Our target was a DUF866 domain-containing protein from Neoptera, possibly a single domain of the full protein. The site was a stretch of strands and neighbouring loops, rich in aspartate and glutamate, with tyrosine and proline among them.

The target sequence: MVKVALWITCRLDNIEELKPSGSEFRWCLKFICCNCSNKSEKWNYISLDESVPLQRGSGVSNFVCKCKFCQRENSVTIIEDSIKSFTEDDQGKFKSIVVFDCRGVEPDNFSAGEGWIAKAVNGGKEFTDVDLSEGEWEDYCDKIMEPVGIYEFQHMFQRVK

The starting design, a helical minibinder of 90 residues: QSQAEQFIKFGVRIVYYALRQSVEEAEQKLRQNEQYLVPELWKILLAETKRAKRAGEKEYYQAAKKVLRVTRRLLREVRRRRQKQHQHNQ

Backbone model:
Amino acid sequence: MVKVALWITCRLDNIEELKPSGSEFRWCLKFICCNCSNKSEKWNYISLDESVPLQRGSGVSNFVCKCKFCQRENSVTIIEDSIKSFTEDDQGKFKSIVVFDCRGVEPDNFSAGEGWIAKAVNGGKEFTDVDLSEGEWEDYCDKIMEPVGIYEFQHMFQRVK
Amino acid sequence: QSQAEQFIKFGVRIVYYALRQSVEEAEQKLRQNEQYLVPELWKILLAETKRAKRAGEKEYYQAAKKVLRVTRRLLREVRRRRQKQHQHNQ
């Protein structure tokens, strides 16, 4: 059992806050099995809105899977209180935006995808359904009459206590 | 021609310069035509970029993205120059 933080960095242009949309946001992950090192072939979507019973023992998780090679039951739980925004003050460095409680697997990759919220500076528009699949996003904010954008989106994983 | 039509034609021409020749030559054309370096041009280029992506025009889309970013940088340069001129005149 291990906790793994997802850290992100990006460059913000006239955007003061970037965050996941809410409990429905789908964290798109690939995993590696801690027992046999088998990597998942497909992207897995994990959200706070999912509650999945464990097959063995008591309790629930946001995601449960069985390793195709070693048949062990694995699970991932999103630590809700760990979810954070990336703001103007975070530019130039990585910031932890979510922590996963992992049993039997660890994250191997992340795809940013859709469903982000970006709030423009100076009382500007809140953009919903922001798509970061290409590592960048651009729009125009009519409220402030300025271009807005998110660029050079990068991620990394780091084990935490 | 309306002003909007002139801006659209200019924007598309700049993207074609970037596609057919280089982004550096497209940048020179932008610098030579500062009357077009306003936020409205960037908004038009954004729309053109989104259209190209939806249409699957991959090479044109990539050229449009490069022009969009160069234009954003040039818009900042023009704003900074105007602010310096205002401070100098006061």

All structures here, and every rise or fall in binding, came from computation and were never checked by measurement.

In the starting model, the binder's third helix lay across target residues Glu138, Asp139 and Tyr140, while its fourth helix ran from the target's Glu134 and Glu136 towards Asp13 and Glu146. Each variant was made from the best design so far, which I'll call the baseline, and compared with it.

The first variant combined L68H and R69Y in the fourth helix. Binder Leu68 had only grazed the target's Glu138, while Arg69 had formed salt bridges with Glu136 and Glu138 and rested against Tyr151. Computed binding went down sharply. The variant could not be placed reliably on the target, so there were no new contacts to inspect, and neither mutation could be blamed alone.

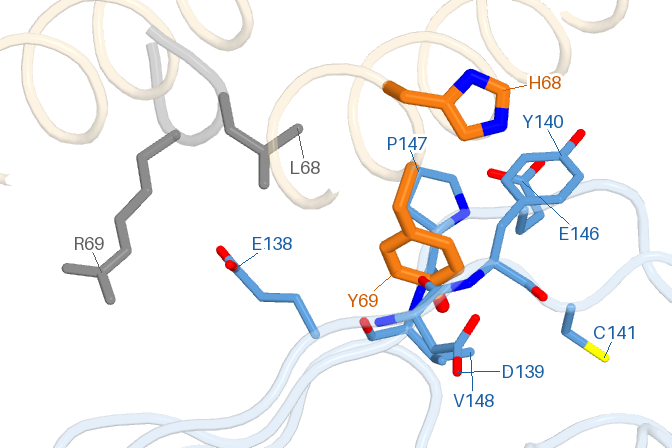
L68H and R69Y are overlaid on the baseline pose near target Glu138, Tyr140 and Pro147, with old side chains gray, new ones orange and target residues blue. Only one of the repeated predictions is pictured each time, with dashes for its possible hydrogen bonds; the text follows the consensus of the predictions, so the two can differ.

Next came W42V in the third helix, where the tryptophan had spread over the target's Glu138, Asp139, Tyr140 and Pro147. Predicted affinity was lower. Valine reached only Pro147, and although binder Arg72 found new polar partners, binder Lys53 lost its salt bridge to Glu134. A small side chain probably could not cover so broad a patch.

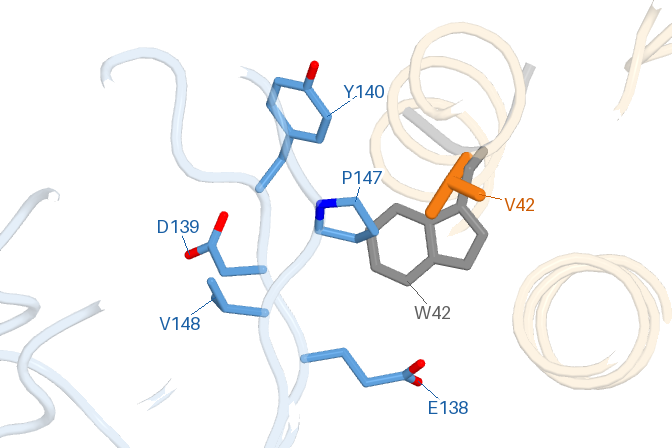
W42V is shown with target Glu138, Asp139, Tyr140 and Pro147.

Still working from the starting design, R79K replaced an arginine that had paired with the target's Glu146. Computed binding went up. Lysine kept that salt bridge, and farther along the helix, binder Tyr61 settled against target Glu134. These small differences did not clearly explain the gain, but the variant became the baseline.

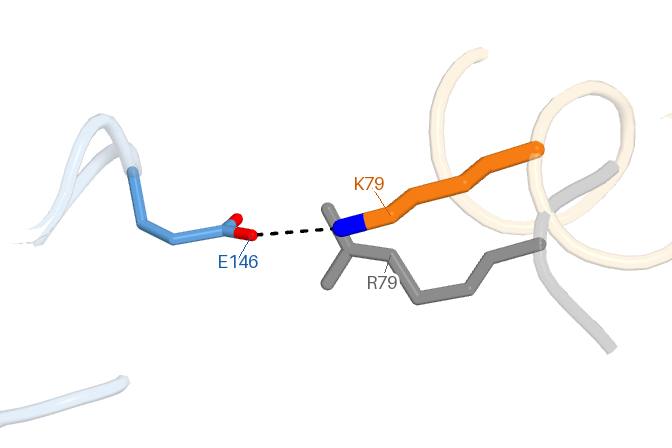
R79K appears beside target Glu146.

With K43L we returned to the third helix, where the lysine had leaned on the target's Tyr140 and formed a salt bridge with Asp142. This mutation was expected to reduce affinity. Leucine preserved the tyrosine contact but had no charge to offer the aspartate, which suggested that packing was only part of the lysine's job.

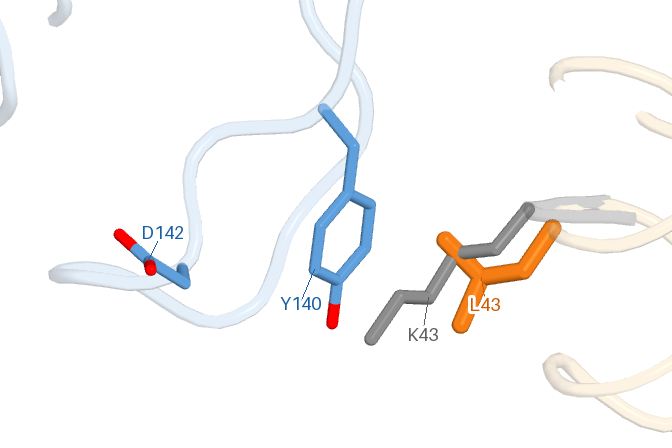
K43L is drawn with target Tyr140 and Asp142.

The following variant paired W42Y with R76K. Binder Trp42 had covered the patch around target Tyr140 and Pro147, and Arg76 had bridged to the target's Asp13 while sitting near the like charge of its Arg11. Predicted affinity was far lower, and no dependable binding arrangement emerged. Both swaps kept their chemical class, so size or shape may have mattered at one or both positions.

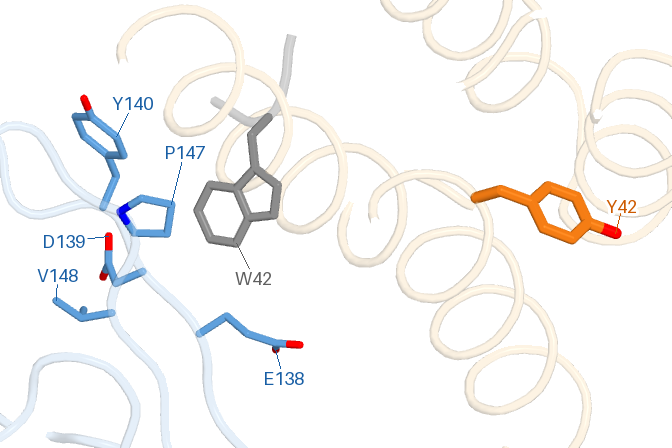
W42Y is superimposed on the baseline pose beside target Glu138, Asp139, Tyr140 and Pro147.

K50G and R69M also came together. Binder Lys50 had paired with the target's Asp139, and Arg69 had engaged Glu136 and Tyr151. The pair was predicted to diminish binding greatly, leaving the binder's position uncertain. Neither replacement had a polar group suited to those acids, and glycine tends to loosen a helix, so either effect might have contributed.

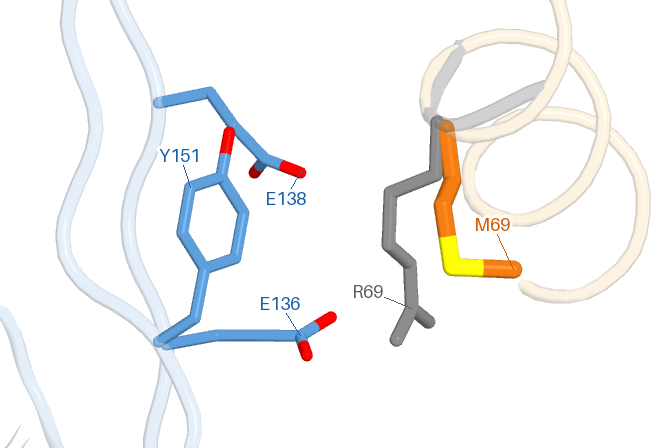
R69M is laid onto the baseline pose near target Glu136, Glu138 and Tyr151.

Then came K65L in the fourth helix, at a lysine that had bridged to the target's Glu134 and Glu136. Computed binding went down steeply. Leucine merely brushed Glu136 and Glu138, and the binder's Tyr61 and Arg69 lost their packing against target Glu134 and Tyr151, respectively. The lysine's charge had probably secured this part of the helix.

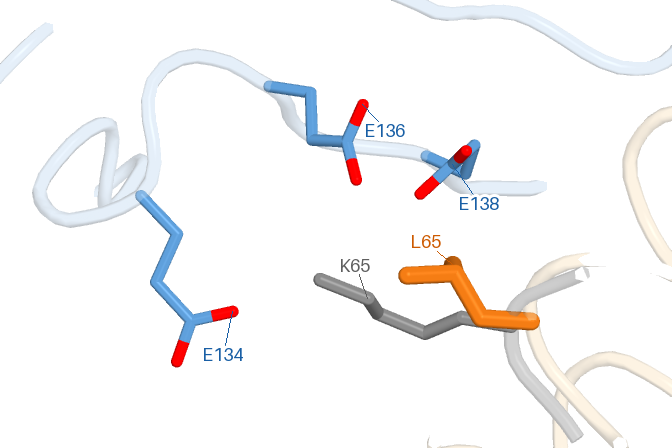
K65L is shown among target Glu134, Glu136 and Glu138.

Another variant carried K50R and R69Q. In the baseline, Lys50 still paired with target Asp139, and Arg69 bridged to Glu136 and lay against Tyr151. Predicted affinity was higher. Arg50 retained the salt bridge and added a hydrogen bond to the backbone of target Glu138, while Gln69 hydrogen-bonded to Glu136 and Glu138 and stayed against Tyr151. Position 69 apparently could manage with a neutral hydrogen-bond donor, though the credit could not be divided between the mutations. Both joined R79K in the baseline.

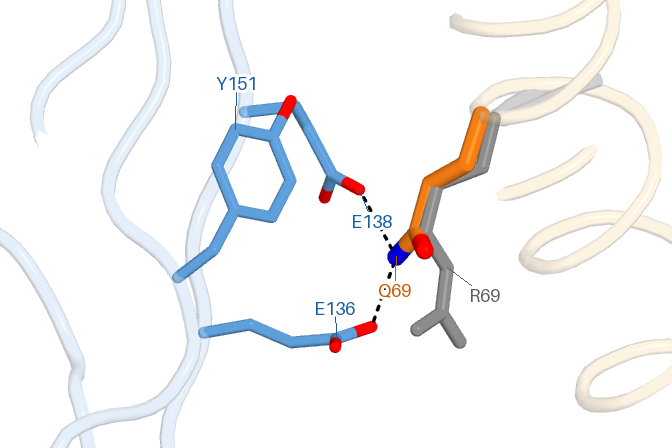
R69Q appears with target Glu136, Glu138 and Tyr151.

On that background, K65N altered the lysine that paired with the target's Glu134 and Glu136 and now also lay along Glu136. It was expected to reduce affinity substantially. Asparagine managed a hydrogen bond to Glu136, but binder Tyr61 lost its packing on Glu134, and binder Gln69 its hydrogen bond to Glu138. Taken with the leucine result, this pointed to a need for charge and reach at position 65.

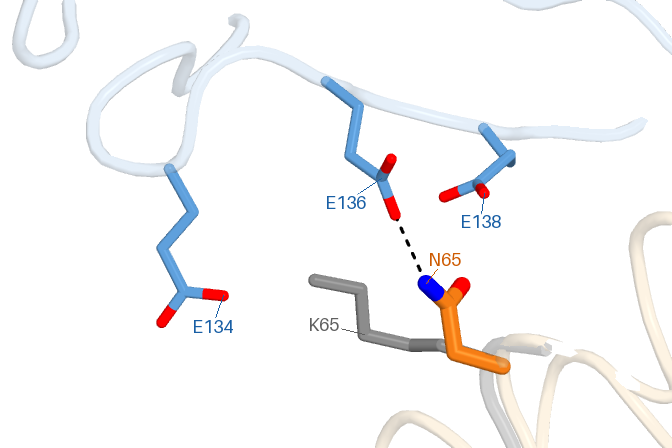
K65N is drawn beside target Glu134, Glu136 and Glu138.

R72A lay farther along the fourth helix, where the arginine had formed a salt bridge with the target's Asp13 and rested on Pro147. Computed binding went down. Alanine still touched the proline, and binder Gln69 traded its hydrogen bond to target Glu138 for one to Arg11. The missing salt bridge was the likely cost.

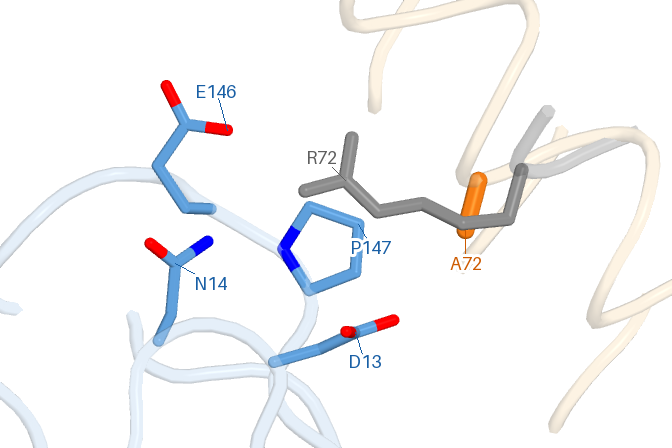
R72A is shown near target Asp13, Asn14, Glu146 and Pro147.

R72Q put glutamine in place of the same arginine, again opposite target Asp13 and Pro147. Here predicted affinity was much lower, and the model gave no trustworthy placement. Loss of charge may again have contributed, but the contacts did not explain why glutamine fared worse than alanine.

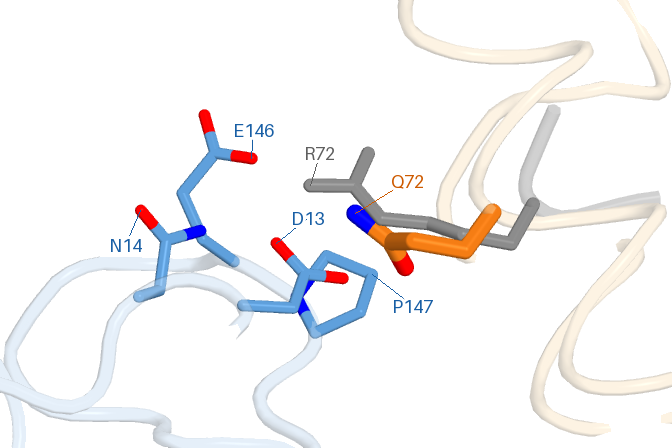
R72Q is overlaid on the baseline pose near target Asp13, Asn14, Glu146 and Pro147.

R72K offered lysine to the arginine's partners, target Asp13 and Pro147. This was predicted to boost binding. Lysine kept those contacts and added a hydrogen bond to target Tyr151. Binder Gln69 also bonded to Tyr151, letting go of Glu136, and binder Arg76 gained a salt bridge to Glu146 and a hydrogen bond to the Pro147 backbone. A slimmer positive side chain may have preserved the charge pairing while giving its neighbours room. The mutation was carried into the baseline.

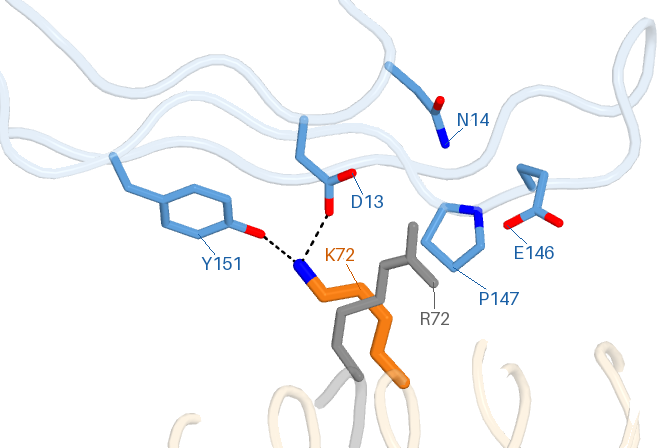
R72K appears among target Asp13, Glu146, Pro147 and Tyr151.

W42V was then combined with R76L. Binder Trp42 had been lying on the target's Asp139, Tyr140 and Pro147, and Arg76 had linked Asp13, Glu146 and the Pro147 backbone. Computed binding went down a long way. Valine scarcely reached Tyr140, leucine found no lasting partner, and the binder's Leu68 and Gln69 slipped off target Glu138 and Tyr151, respectively. A new salt bridge from binder Lys72 to Glu138 evidently did not compensate. W42V had been unfavorable on an earlier baseline, but the share due to R76L remained unknown.

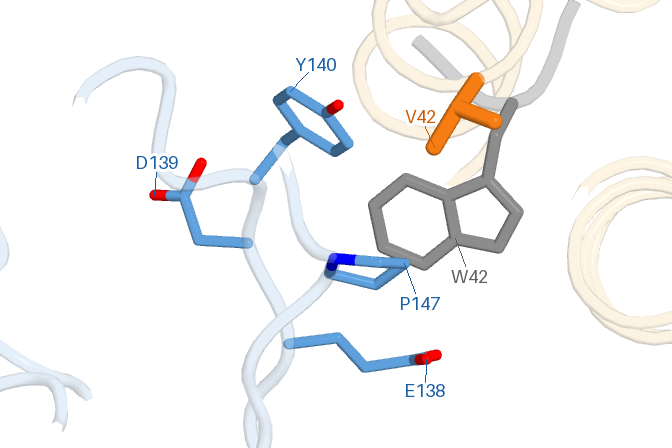
W42V is drawn against target Glu138, Asp139, Tyr140 and Pro147.

The neighbouring mutations W42I and K43L changed that same tryptophan, along with the lysine that had touched target Tyr140 and paired with Asp142. Together they were expected to reduce affinity severely. No convincing complex was modelled, though the earlier single mutations suggested that both the broad ring and the charge were missed.

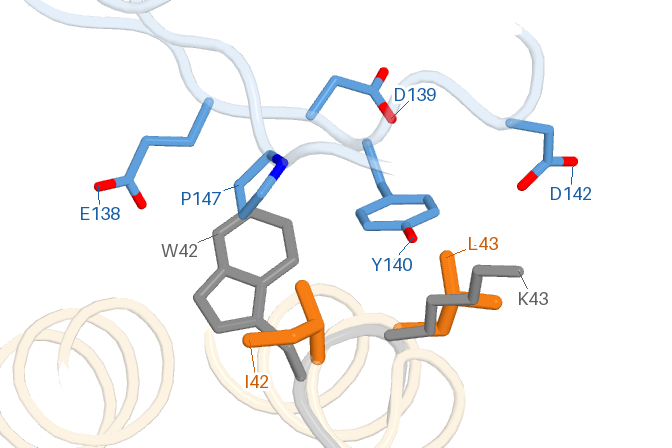
W42I and K43L are shown with target Asp139, Tyr140, Asp142 and Pro147.

In the fourth helix, K72A was paired with R76K. Both original residues had bridged to the target's Asp13 and contacted Pro147, with Lys72 also reaching Tyr151 and Arg76 reaching Glu146. Predicted affinity was far lower. Alanine kept only the proline contact, Lys76 just skimmed target Asp13 and Asn14, and binder Gln69 lost its hydrogen bonds. It seemed that lysine at 76 could not sustain this polar network, at least with alanine at 72.

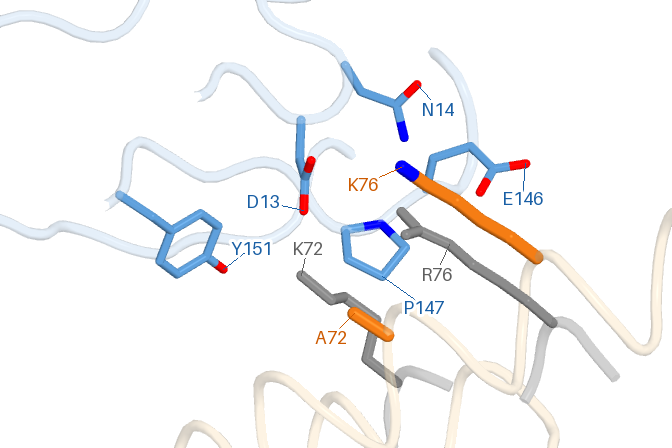
K72A and R76K appear near target Asp13, Asn14, Glu146, Pro147 and Tyr151.

K43M and L68H involved both helices. Binder Lys43 had engaged the target's Tyr140 and Asp142, and Leu68 by now sat against Glu138. The combination was predicted to diminish binding markedly, and its placement could not be resolved. Methionine, like leucine before it, lacked a charge for Asp142, which plausibly hurt, while the histidine was never tested alone.

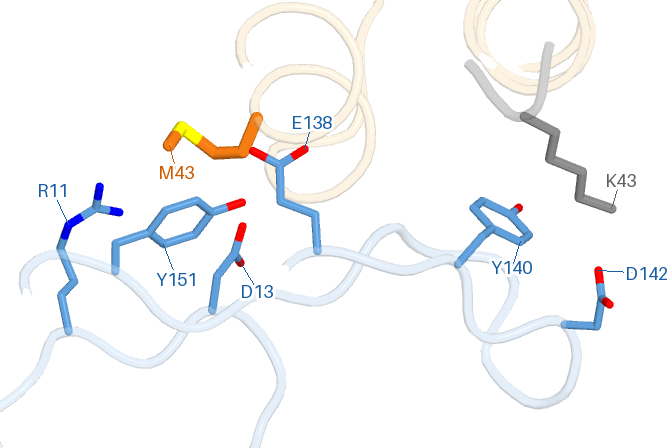
K43M is superimposed on the baseline pose, with target residues including Glu138, Tyr140 and Asp142.

The best design overall therefore carried K50R, R69Q, R72K and R79K, and its predicted affinity was far higher than that of the start, with a confidently modelled interface.

Its sequence: QSQAEQFIKFGVRIVYYALRQSVEEAEQKLRQNEQYLVPELWKILLAETRRAKRAGEKEYYQAAKKVLQVTKRLLREVKRRRQKQHQHNQ

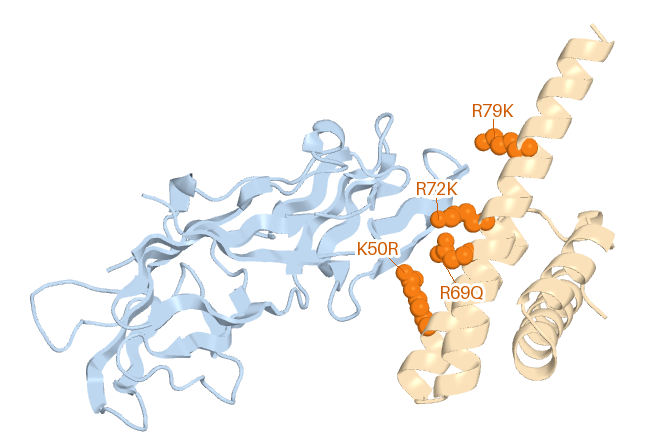
The whole final complex is shown with the target pale blue, the binder pale orange, and the side chains from K50R, R69Q, R72K and R79K as orange spheres.

So what did this target want from a binder? The predictions favored a broad aromatic contact surrounded by well-placed positive charges. On the binder's third helix, that meant Trp42 over target Tyr140 and Pro147, Lys43 beside Asp142, and Arg50 at Asp139. On the fourth, it meant Lys65 between target Glu134 and Glu136, Lys72 at Asp13 and Tyr151, Arg76 spanning Asp13 and Glu146, and Lys79 at Glu146. Binder Gln69, introduced together with Arg50, supplied hydrogen bonds, and Leu68 supplied packing. The binder's Lys53 and Tyr61 also held target Glu134, but were never varied.

The predictions argued against shrinking Trp42 or removing the charge at binder positions 43, 65 or 72. Evidence from paired mutations also cautioned, less directly, against glycine at 50, histidine at 68, tyrosine or methionine at 69, and replacing Arg76. Even lysine and arginine were not interchangeable: on this acidic surface, computed binding depended on which positive side chain sat at each position.